The starting design is an antibody Fv directed at a bacterial protein containing a HicB-like antitoxin domain.

Target sequence: MKDSARYIKIVEWNQEDQCFVGQCPGIIGPCCHGDNETEVYDELCRIVEEWLEIAKKENKKLPPPTIGKNIAKQLTKSA

Starting design: VH: EVQLQQSGAELVKPGASVKLSCTASGFDIIDHAMHWVKQRPEQGLEWIGRIVPRFGDTKYDPKFQGKATITADTSSNTAYLQLSSLTSEDTAVYYCARLYEDNYWGQGTTLTVSS VL: DIVLTQSQKFMSTSVGDRVSVTCKASQNIYNYLAWYQQKPGQSPKALIYSATNRQSGVPDRFTGSGSGTDFTLTISNVQSEDLAEYFCQQSDQLPFTFGGGTKLEIK

The predicted pose of the binder on its target:
């Protein structure tokens, strides 16, 4: 399992910006954008992988995993 | 307090170019889309385009494609509107704005294109 | 492009009255509608965002209502300083578009 899989990636339509915006909490804030949702997700995955590769080469401590916190259920409760 | 301070009035000749500025205070433009709007009495308010300064991404109404160029400088917290090949149809008041939820408008810049 | 129609171009009222300005969208824009006040020689001032939410500092007498395609700005207890033009604007999708405006005269 790649280390990038331990971090929840978010791509959503940003209504203010009028485009999709990708970010990865704990790794990097808004870092990629576009009109095609799947292309933004692919770019986000690539960015997170590169970020983690750089962090490992620099012997930096990786951020805590963001997975396993039932985020999807939490969103449906607030709806 | 959020403010958008626009550059002063311009009097220019047909065929020239002009660059209008809009400096934000009370927020960082890297976090917000910045819009430009044209106002003429008979045509009302017309959306020109917007920039997302974080990405440098611009989108324009097709009517302004090739006429308008929107840029931003996040270090000076300033958005710009450049208008090229000016004609009398470009005579208007130009506003910069945030146009989502808490909306804010600059004071406007009057552009007059005259021989 | 989404067309916003303000069918009333001019309205006349008196201090203390209640007046409603309407805006109709050519398609569903959910609640992505703002209302602006513009006084002569001034820039637009935001009154309402997301169809119903008052902008900070806007008096209670300004109320936004509606969703989808039919929207209303209601001014209760009209004051002399409410002499202005009122515009709706949609932010559902680009290009953002504006209503033609409604000029309110106070007698």
């Amino acid at each position: 399992m790649k280390d990038s899989a331990r971090y929840i990636k978010i791509v959503e339509w940003n209504q203010e910006d009028q485009c999709f915006v990708g970010q990865c909490p704990g790794i990097i804030g808004p870092c990629c954008h576009g009109d095609n949702e799947t292309e933004v997700y692919d770019e986000l995955c690539r960015i997170v992988e590169e970020w983690l590769e750089i962090a490992k080469k620099e012997n930096k401590k990786l951020p805590p995993p963001t997975i396993g916190k039932n985020i999807a259920k939490q969103l449906t409760k607030s709806a | 307090e959020v403010q958008l301070q626009q550059s002063g009035a311009e009097l220019v000749k047909p065929g020239a170019s002009v660059k209008l500025s809009c400096t934000a205070s009370g927020f960082d433009i890297i976090d917000h889309a910045m819009h430009w709007v044209k106002q003429r009495p008979e045509q009302g308010l017309e959306w020109i385009g917007r920039i997302v300064p974080r990405f440098g991404d611009t989108k324009y109404d097709p009517k302004f494609q090739g006429k308008a160029t929107i840029t931003a400088d996040t270090s000076s917290n300033t958005a710009y509107l450049q208008l090229s090949s000016l004609t009398s149809e470009d005579t208007a008041v130009y506003y910069c704005a945030r146009l989502y939820e808490d909306n804010y408008w600059g004071q406007g810049t009057t552009l007059t294109v005259s021989s | 492009d989404i067309v916003l129609t303000q069918s009333q171009k001019f309205m006349s009222t008196s201090v203390g009255d209640r007046v409603s300005v309407t805006c109709k969208a050519s398609q569903n824009i959910y609640n992505y509608l703002a209302w602006y006040q513009q006084k002569p020689g001034q820039s637009p001032k935001a009154l309402i965002y997301s169809a119903t939410n008052r902008q900070s500092g806007v008096p209670d007498r300004f109320t936004g209502s509606g969703s989808g395609t039919d929207f209303t700005l209601t001014i209760s207890n009209v004051q002399s300083e409410d002499l202005a033009e009122y515009f709706c604007q949609q932010s559902d999708q680009l290009p953002f578009t504006f209503g033609g405006g409604t000029k309110l005269e106070i007698k």

All structures and changes in binding described here are computed, not measured. Residues are numbered sequentially along each chain, and binder residues are marked heavy or light.

Both chains close around target residues Q15 to Q18. Heavy H32, A33 and Y100 meet target E16, and heavy R50 and V52 meet target D17, while light Y32, S91, D92, L94 and F96 share target Q15 and Q18. CDR-H2 also covers a neighbouring patch, mostly strand, where heavy F55 lies against target V21 and P30 to H33. Around it, heavy R54 touches target P30, heavy D57 hydrogen-bonds to target H33, and heavy K59 forms a salt bridge with target D35. Each mutant is compared with the baseline, the best design so far.

## Light L94->R

Should light L94->R be adopted, the target is predicted to be held far more weakly. This CDR-L3 leucine rests against target Q18 and hydrogen-bonds to it through the backbone. With arginine, no reliable placement on the target emerges, which suggests that a long, charged side chain fits poorly here.

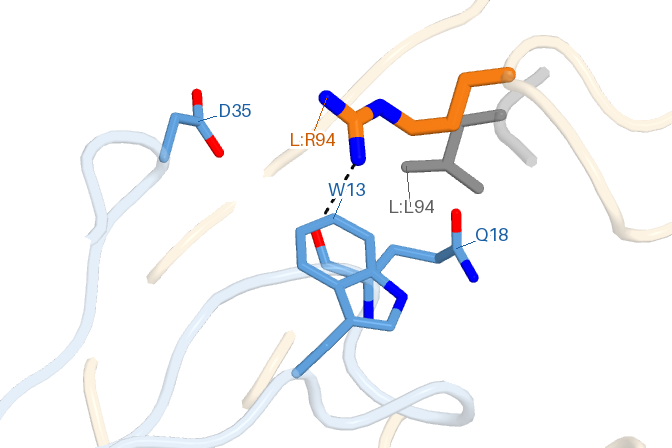
Light L94->R is shown with the old side chain in gray, the new one in orange, and target W13, Q18 and D35 in blue. Only one of the repeated predictions is pictured each time, with dashes for its possible hydrogen bonds; the text counts only contacts that most of the models share.

## Heavy F55->S

The heavy F55->S mutant looks like a large step backward in predicted binding. Phenylalanine spans target V21, P30, C31, C32 and H33, a largely nonpolar surface that small, polar serine probably cannot cover. The mutant's binding position is too uncertain to assign new contacts.

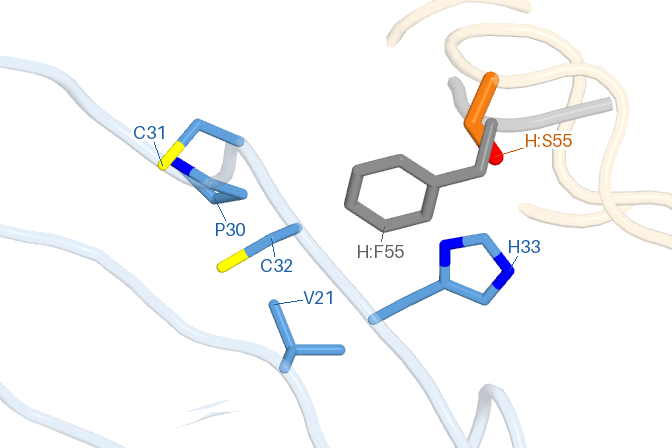
Heavy F55->S is laid onto the earlier design's pose, beside target V21, P30, C31, C32 and H33.

## Heavy D57->N

In the heavy D57->N mutant, the modelled interaction with the target is strengthened. Asparagine stays against target H33, although the aspartate's hydrogen bond is absent in this model. The contacts do not explain the gain, but shedding a negative charge near an acidic target may help. This mutant becomes the baseline.

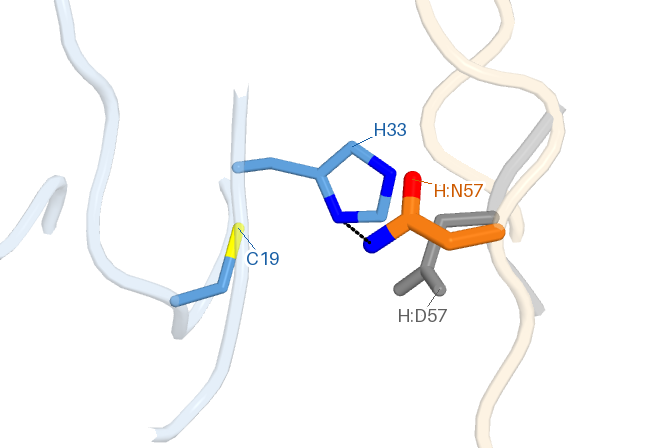
Heavy D57->N is shown with target C19 and H33.

## Heavy Y100->W

For heavy Y100->W, computed binding is about level with the baseline. Either aromatic side chain at this CDR-H3 position lies against target Q15 and E16. The larger ring finds no additional partner, and tyrosine is retained.

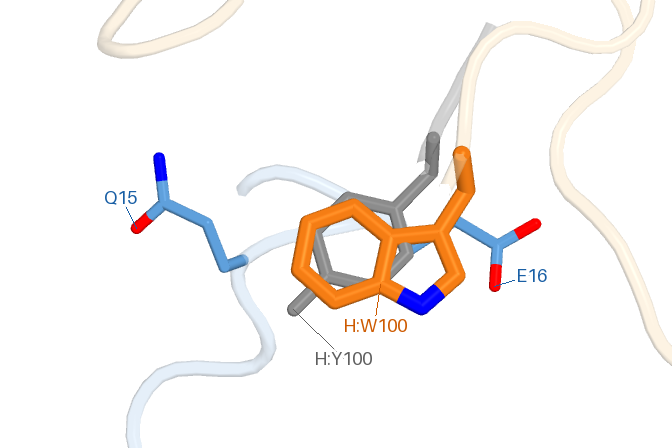
Heavy Y100->W is shown with target Q15 and E16.

## Heavy N57->I

With heavy N57->I in place, a weaker hold on the target is expected. Isoleucine still touches target H33, but the nearby salt bridge from heavy K59 to target D35 disappears. A branched, nonpolar side chain may disturb this polar part of CDR-H2, and the baseline keeps asparagine.

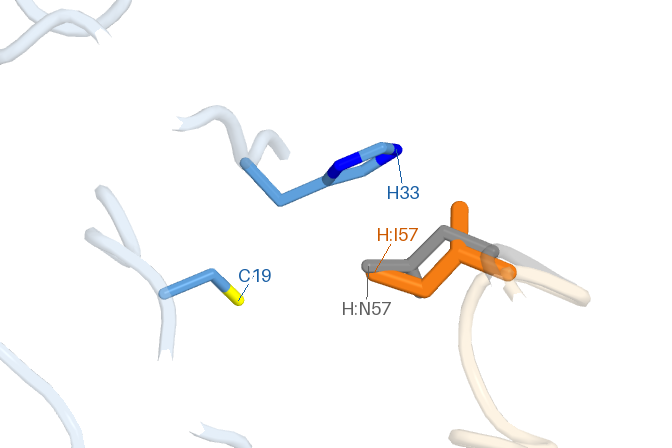
Heavy N57->I appears beside target C19 and H33.

## Heavy V52->L

The heavy V52->L mutant looks like a setback for modelled affinity. Leucine meets target D17 as valine does, but heavy F55 loses contact with target V21. The longer side chain plausibly nudges the phenylalanine out of its seat.

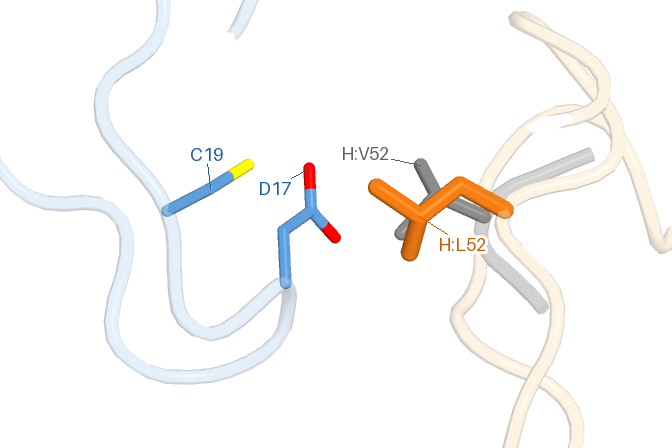
Heavy V52->L is shown with target D17 and C19.

## Heavy F55->Q

In the heavy F55->Q mutant, the predicted interaction is greatly weakened. Glutamine leaves the patch that phenylalanine covers, touching target G34 and hydrogen-bonding to target E39 and the backbone of target D35.

The whole binder shifts. Heavy D31 reaches target C31 and H33, and heavy A33 meets target D17, while target E16 loses its contacts with heavy H32 and its hydrogen bond to the heavy A33 backbone. The new contacts apparently cannot make up for the lost aromatic packing and the loosened grip on the glutamate.

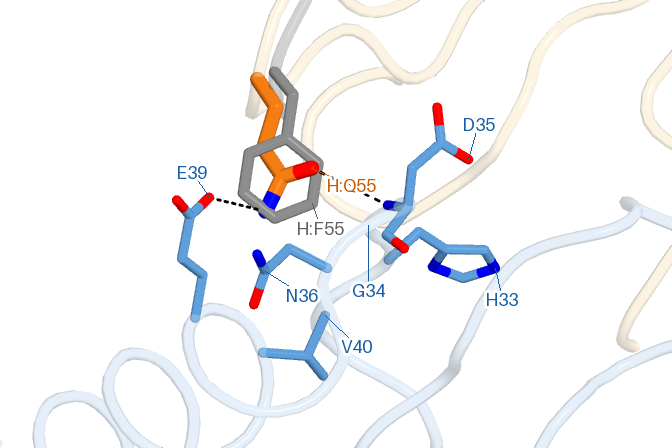
Heavy F55->Q is shown with the old binder laid onto the new pose, near target H33, G34, D35 and E39.

## Heavy D102->E

For heavy D102->E, the computed result is a gain in binding over the baseline. Neither residue at this CDR-H3 position makes lasting contact with the target, so the contacts offer no explanation. The swap keeps the charge and adds a methylene group, which might affect how the loop sits. It is carried forward with heavy N57.

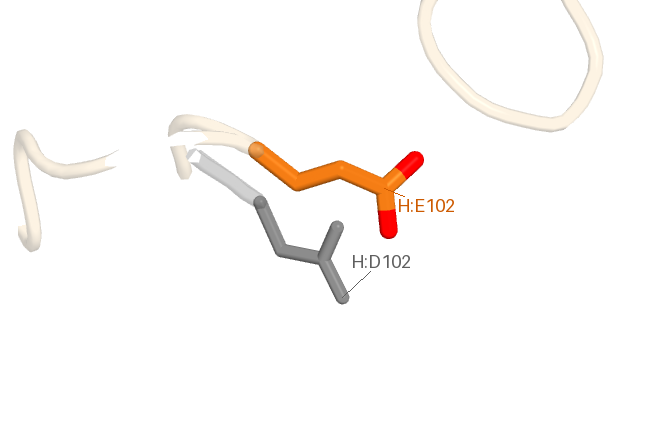
Heavy D102->E is shown with no target residue close enough to be drawn.

## Heavy F55->S on the current baseline

Should heavy F55->S be made alongside heavy N57 and E102, the target is predicted to be bound more weakly. Here serine touches and hydrogen-bonds to target H33, which heavy V52 now also reaches. However, the ring's contacts with target V21, P30, C31 and C32 are gone, and the polar bond seems a poor exchange for them.

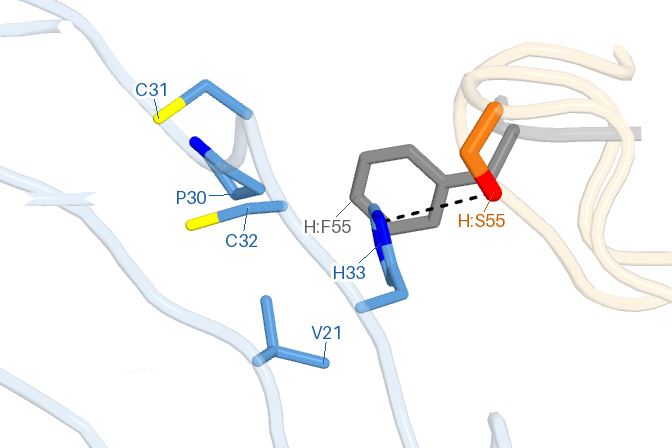
Heavy F55->S is shown with target V21, P30, C31, C32 and H33.

## Light L94->Q

The light L94->Q mutant looks like a step down in predicted binding. Glutamine remains against target Q18 but lacks the backbone hydrogen bond. Light F96 also parts from target Q18, and heavy K59 loses its salt bridge to target D35. Together with the arginine result, this suggests that a compact, nonpolar side chain keeps the surrounding contacts aligned.

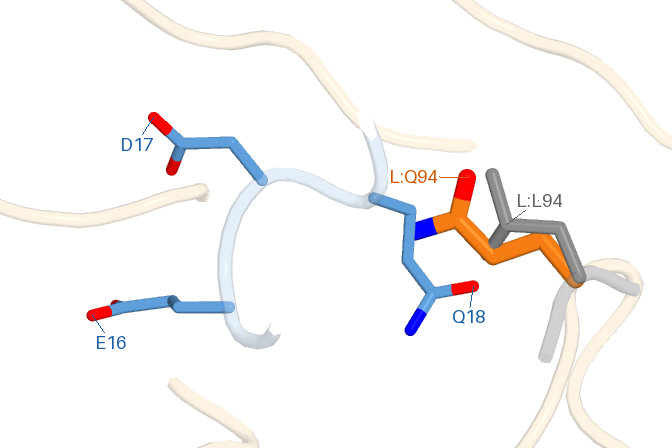
Light L94->Q appears beside target E16, D17 and Q18.

## Light D92->Q

In the light D92->Q mutant, the modelled interaction is essentially preserved. This CDR-L3 position hydrogen-bonds to target Q15 and Q18 through its backbone both before and after the swap, which probably explains why the change of side chain matters little. Aspartate stays.

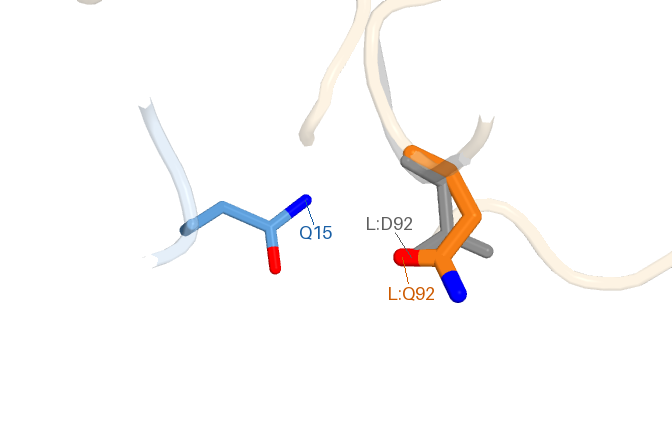
Light D92->Q is shown with target Q15.

## Light Q93->H

For light Q93->H, predicted binding is roughly on a par with the baseline. Glutamine and histidine each only graze target Q18, so the swap appears to add or remove little. It is not kept.

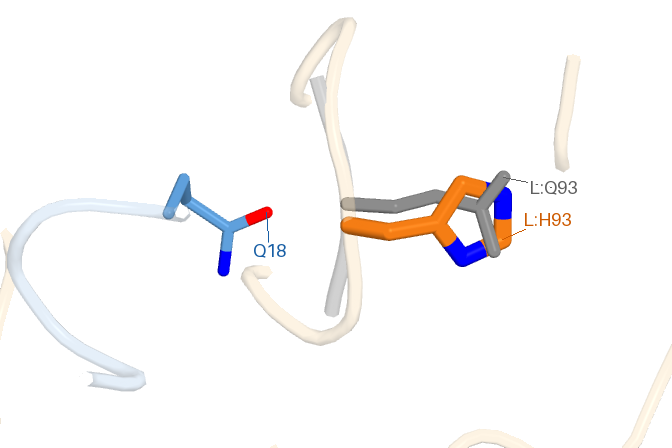
Light Q93->H is shown with target Q18.

## Heavy R54->Y

If heavy R54->Y is adopted, the target is expected to be held more tightly. In the current baseline, arginine only brushes target P30. Tyrosine sits against that proline and hydrogen-bonds to its backbone. Aromatic rings pair well with proline, and this combination of packing and polar bonding probably accounts for the gain. The swap joins heavy N57 and E102 in the baseline.

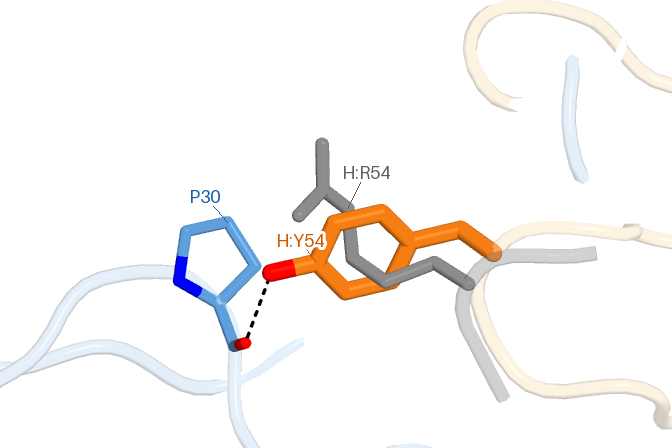
Heavy R54->Y is shown with target P30.

## Light Q93->S

The light Q93->S mutant looks like a wash in computed affinity. Serine, like glutamine and histidine, makes only glancing contact with target Q18, suggesting that size matters little among these polar residues. The baseline is unchanged.

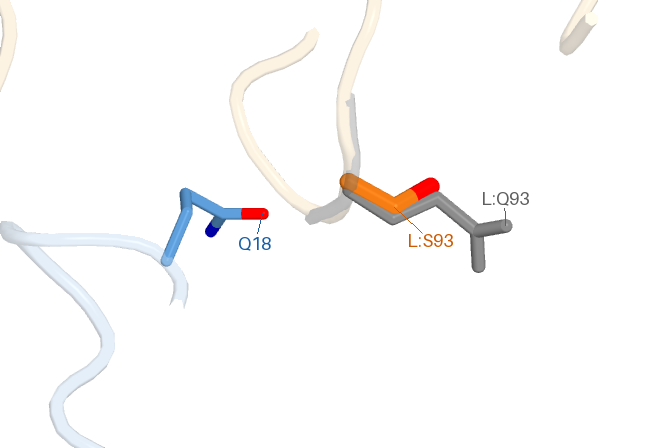
Light Q93->S appears beside target Q18.

## Heavy H32->Y

In the heavy H32->Y mutant, the interaction is predicted to be much weaker. Tyrosine at this CDR-H1 position still lies against target E16, but the histidine's hydrogen bond is lost. The imidazole probably places a donor at the right distance from the glutamate, which the more distant tyrosine hydroxyl cannot match.

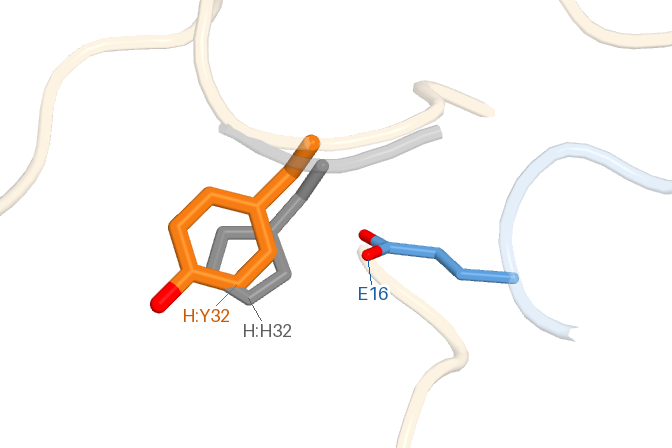
Heavy H32->Y is shown with target E16.

## Heavy A33->S

For heavy A33->S, the result is near parity with the baseline in modelled binding. Serine keeps the packing and backbone hydrogen bond with target E16 and adds a hydrogen bond to target D17. That bond may only repay the cost of stripping water from the polar groups. Alanine is retained.

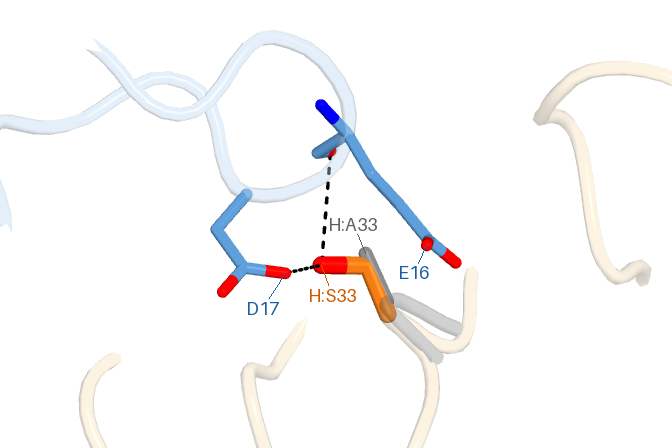
Heavy A33->S is shown with target E16 and D17.

## Light Y32->L

With light Y32->L, the target is expected to be held about as tightly as before. Leucine takes over the contact that this CDR-L1 tyrosine makes with target Q15, so neither the ring nor its hydroxyl seems essential. The swap is not carried forward.

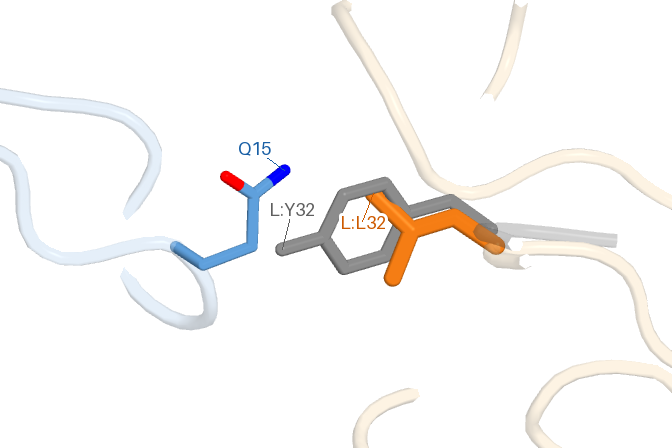
Light Y32->L appears beside target Q15.

## Heavy Y54->D

The heavy Y54->D mutant looks like a major loss in predicted binding. The packing and hydrogen bond with target P30 both vanish, and aspartate finds no stable partner. It is probably too short to reach, and its charge may be unwelcome near an acidic target.

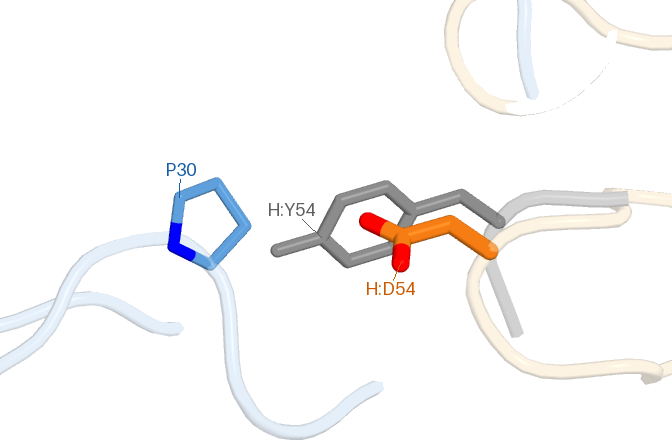
Heavy Y54->D is shown with target P30.

## The final design and what the target favors

The best design carries heavy R54->Y, D57->N and D102->E. It is predicted to bind far better than the starting design, and its interface is modelled with confidence. In this model, heavy N57 does hydrogen-bond to target H33 as well as resting against it.

Final design: VH: EVQLQQSGAELVKPGASVKLSCTASGFDIIDHAMHWVKQRPEQGLEWIGRIVPYFGNTKYDPKFQGKATITADTSSNTAYLQLSSLTSEDTAVYYCARLYEENYWGQGTTLTVSS VL: DIVLTQSQKFMSTSVGDRVSVTCKASQNIYNYLAWYQQKPGQSPKALIYSATNRQSGVPDRFTGSGSGTDFTLTISNVQSEDLAEYFCQQSDQLPFTFGGGTKLEIK

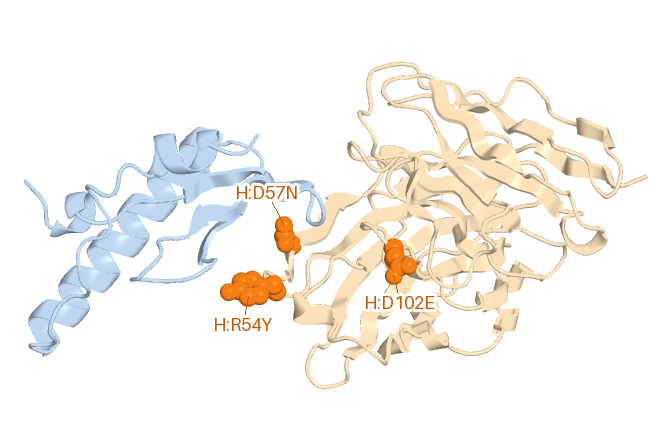
The final complex is shown with the target in pale blue, the binder in pale orange, and the side chains that differ from the start as orange spheres.

The predictions favor a binder that covers the target patch around P30 with aromatic rings: phenylalanine at heavy 55 across the nonpolar surface, and tyrosine at heavy 54 against the proline. Nearby, they prefer compact valine at heavy 52 and neutral, polar asparagine at heavy 57, with the salt bridge from heavy K59 to target D35 intact. Along target Q15 to Q18, they favor histidine at heavy 32 to hydrogen-bond with target E16, and leucine at light 94 to sit against target Q18. Glutamate is preferred to aspartate at heavy 102, for no reason visible in the contacts.

Light 32, 92 and 93 and heavy 33 and 100 tolerate the swaps tried, without clear predicted benefit. The predictions argue against polar replacements for heavy F55 or light L94, aspartate at heavy 54, tyrosine at heavy 32, and bulkier aliphatic side chains at heavy 52 or 57.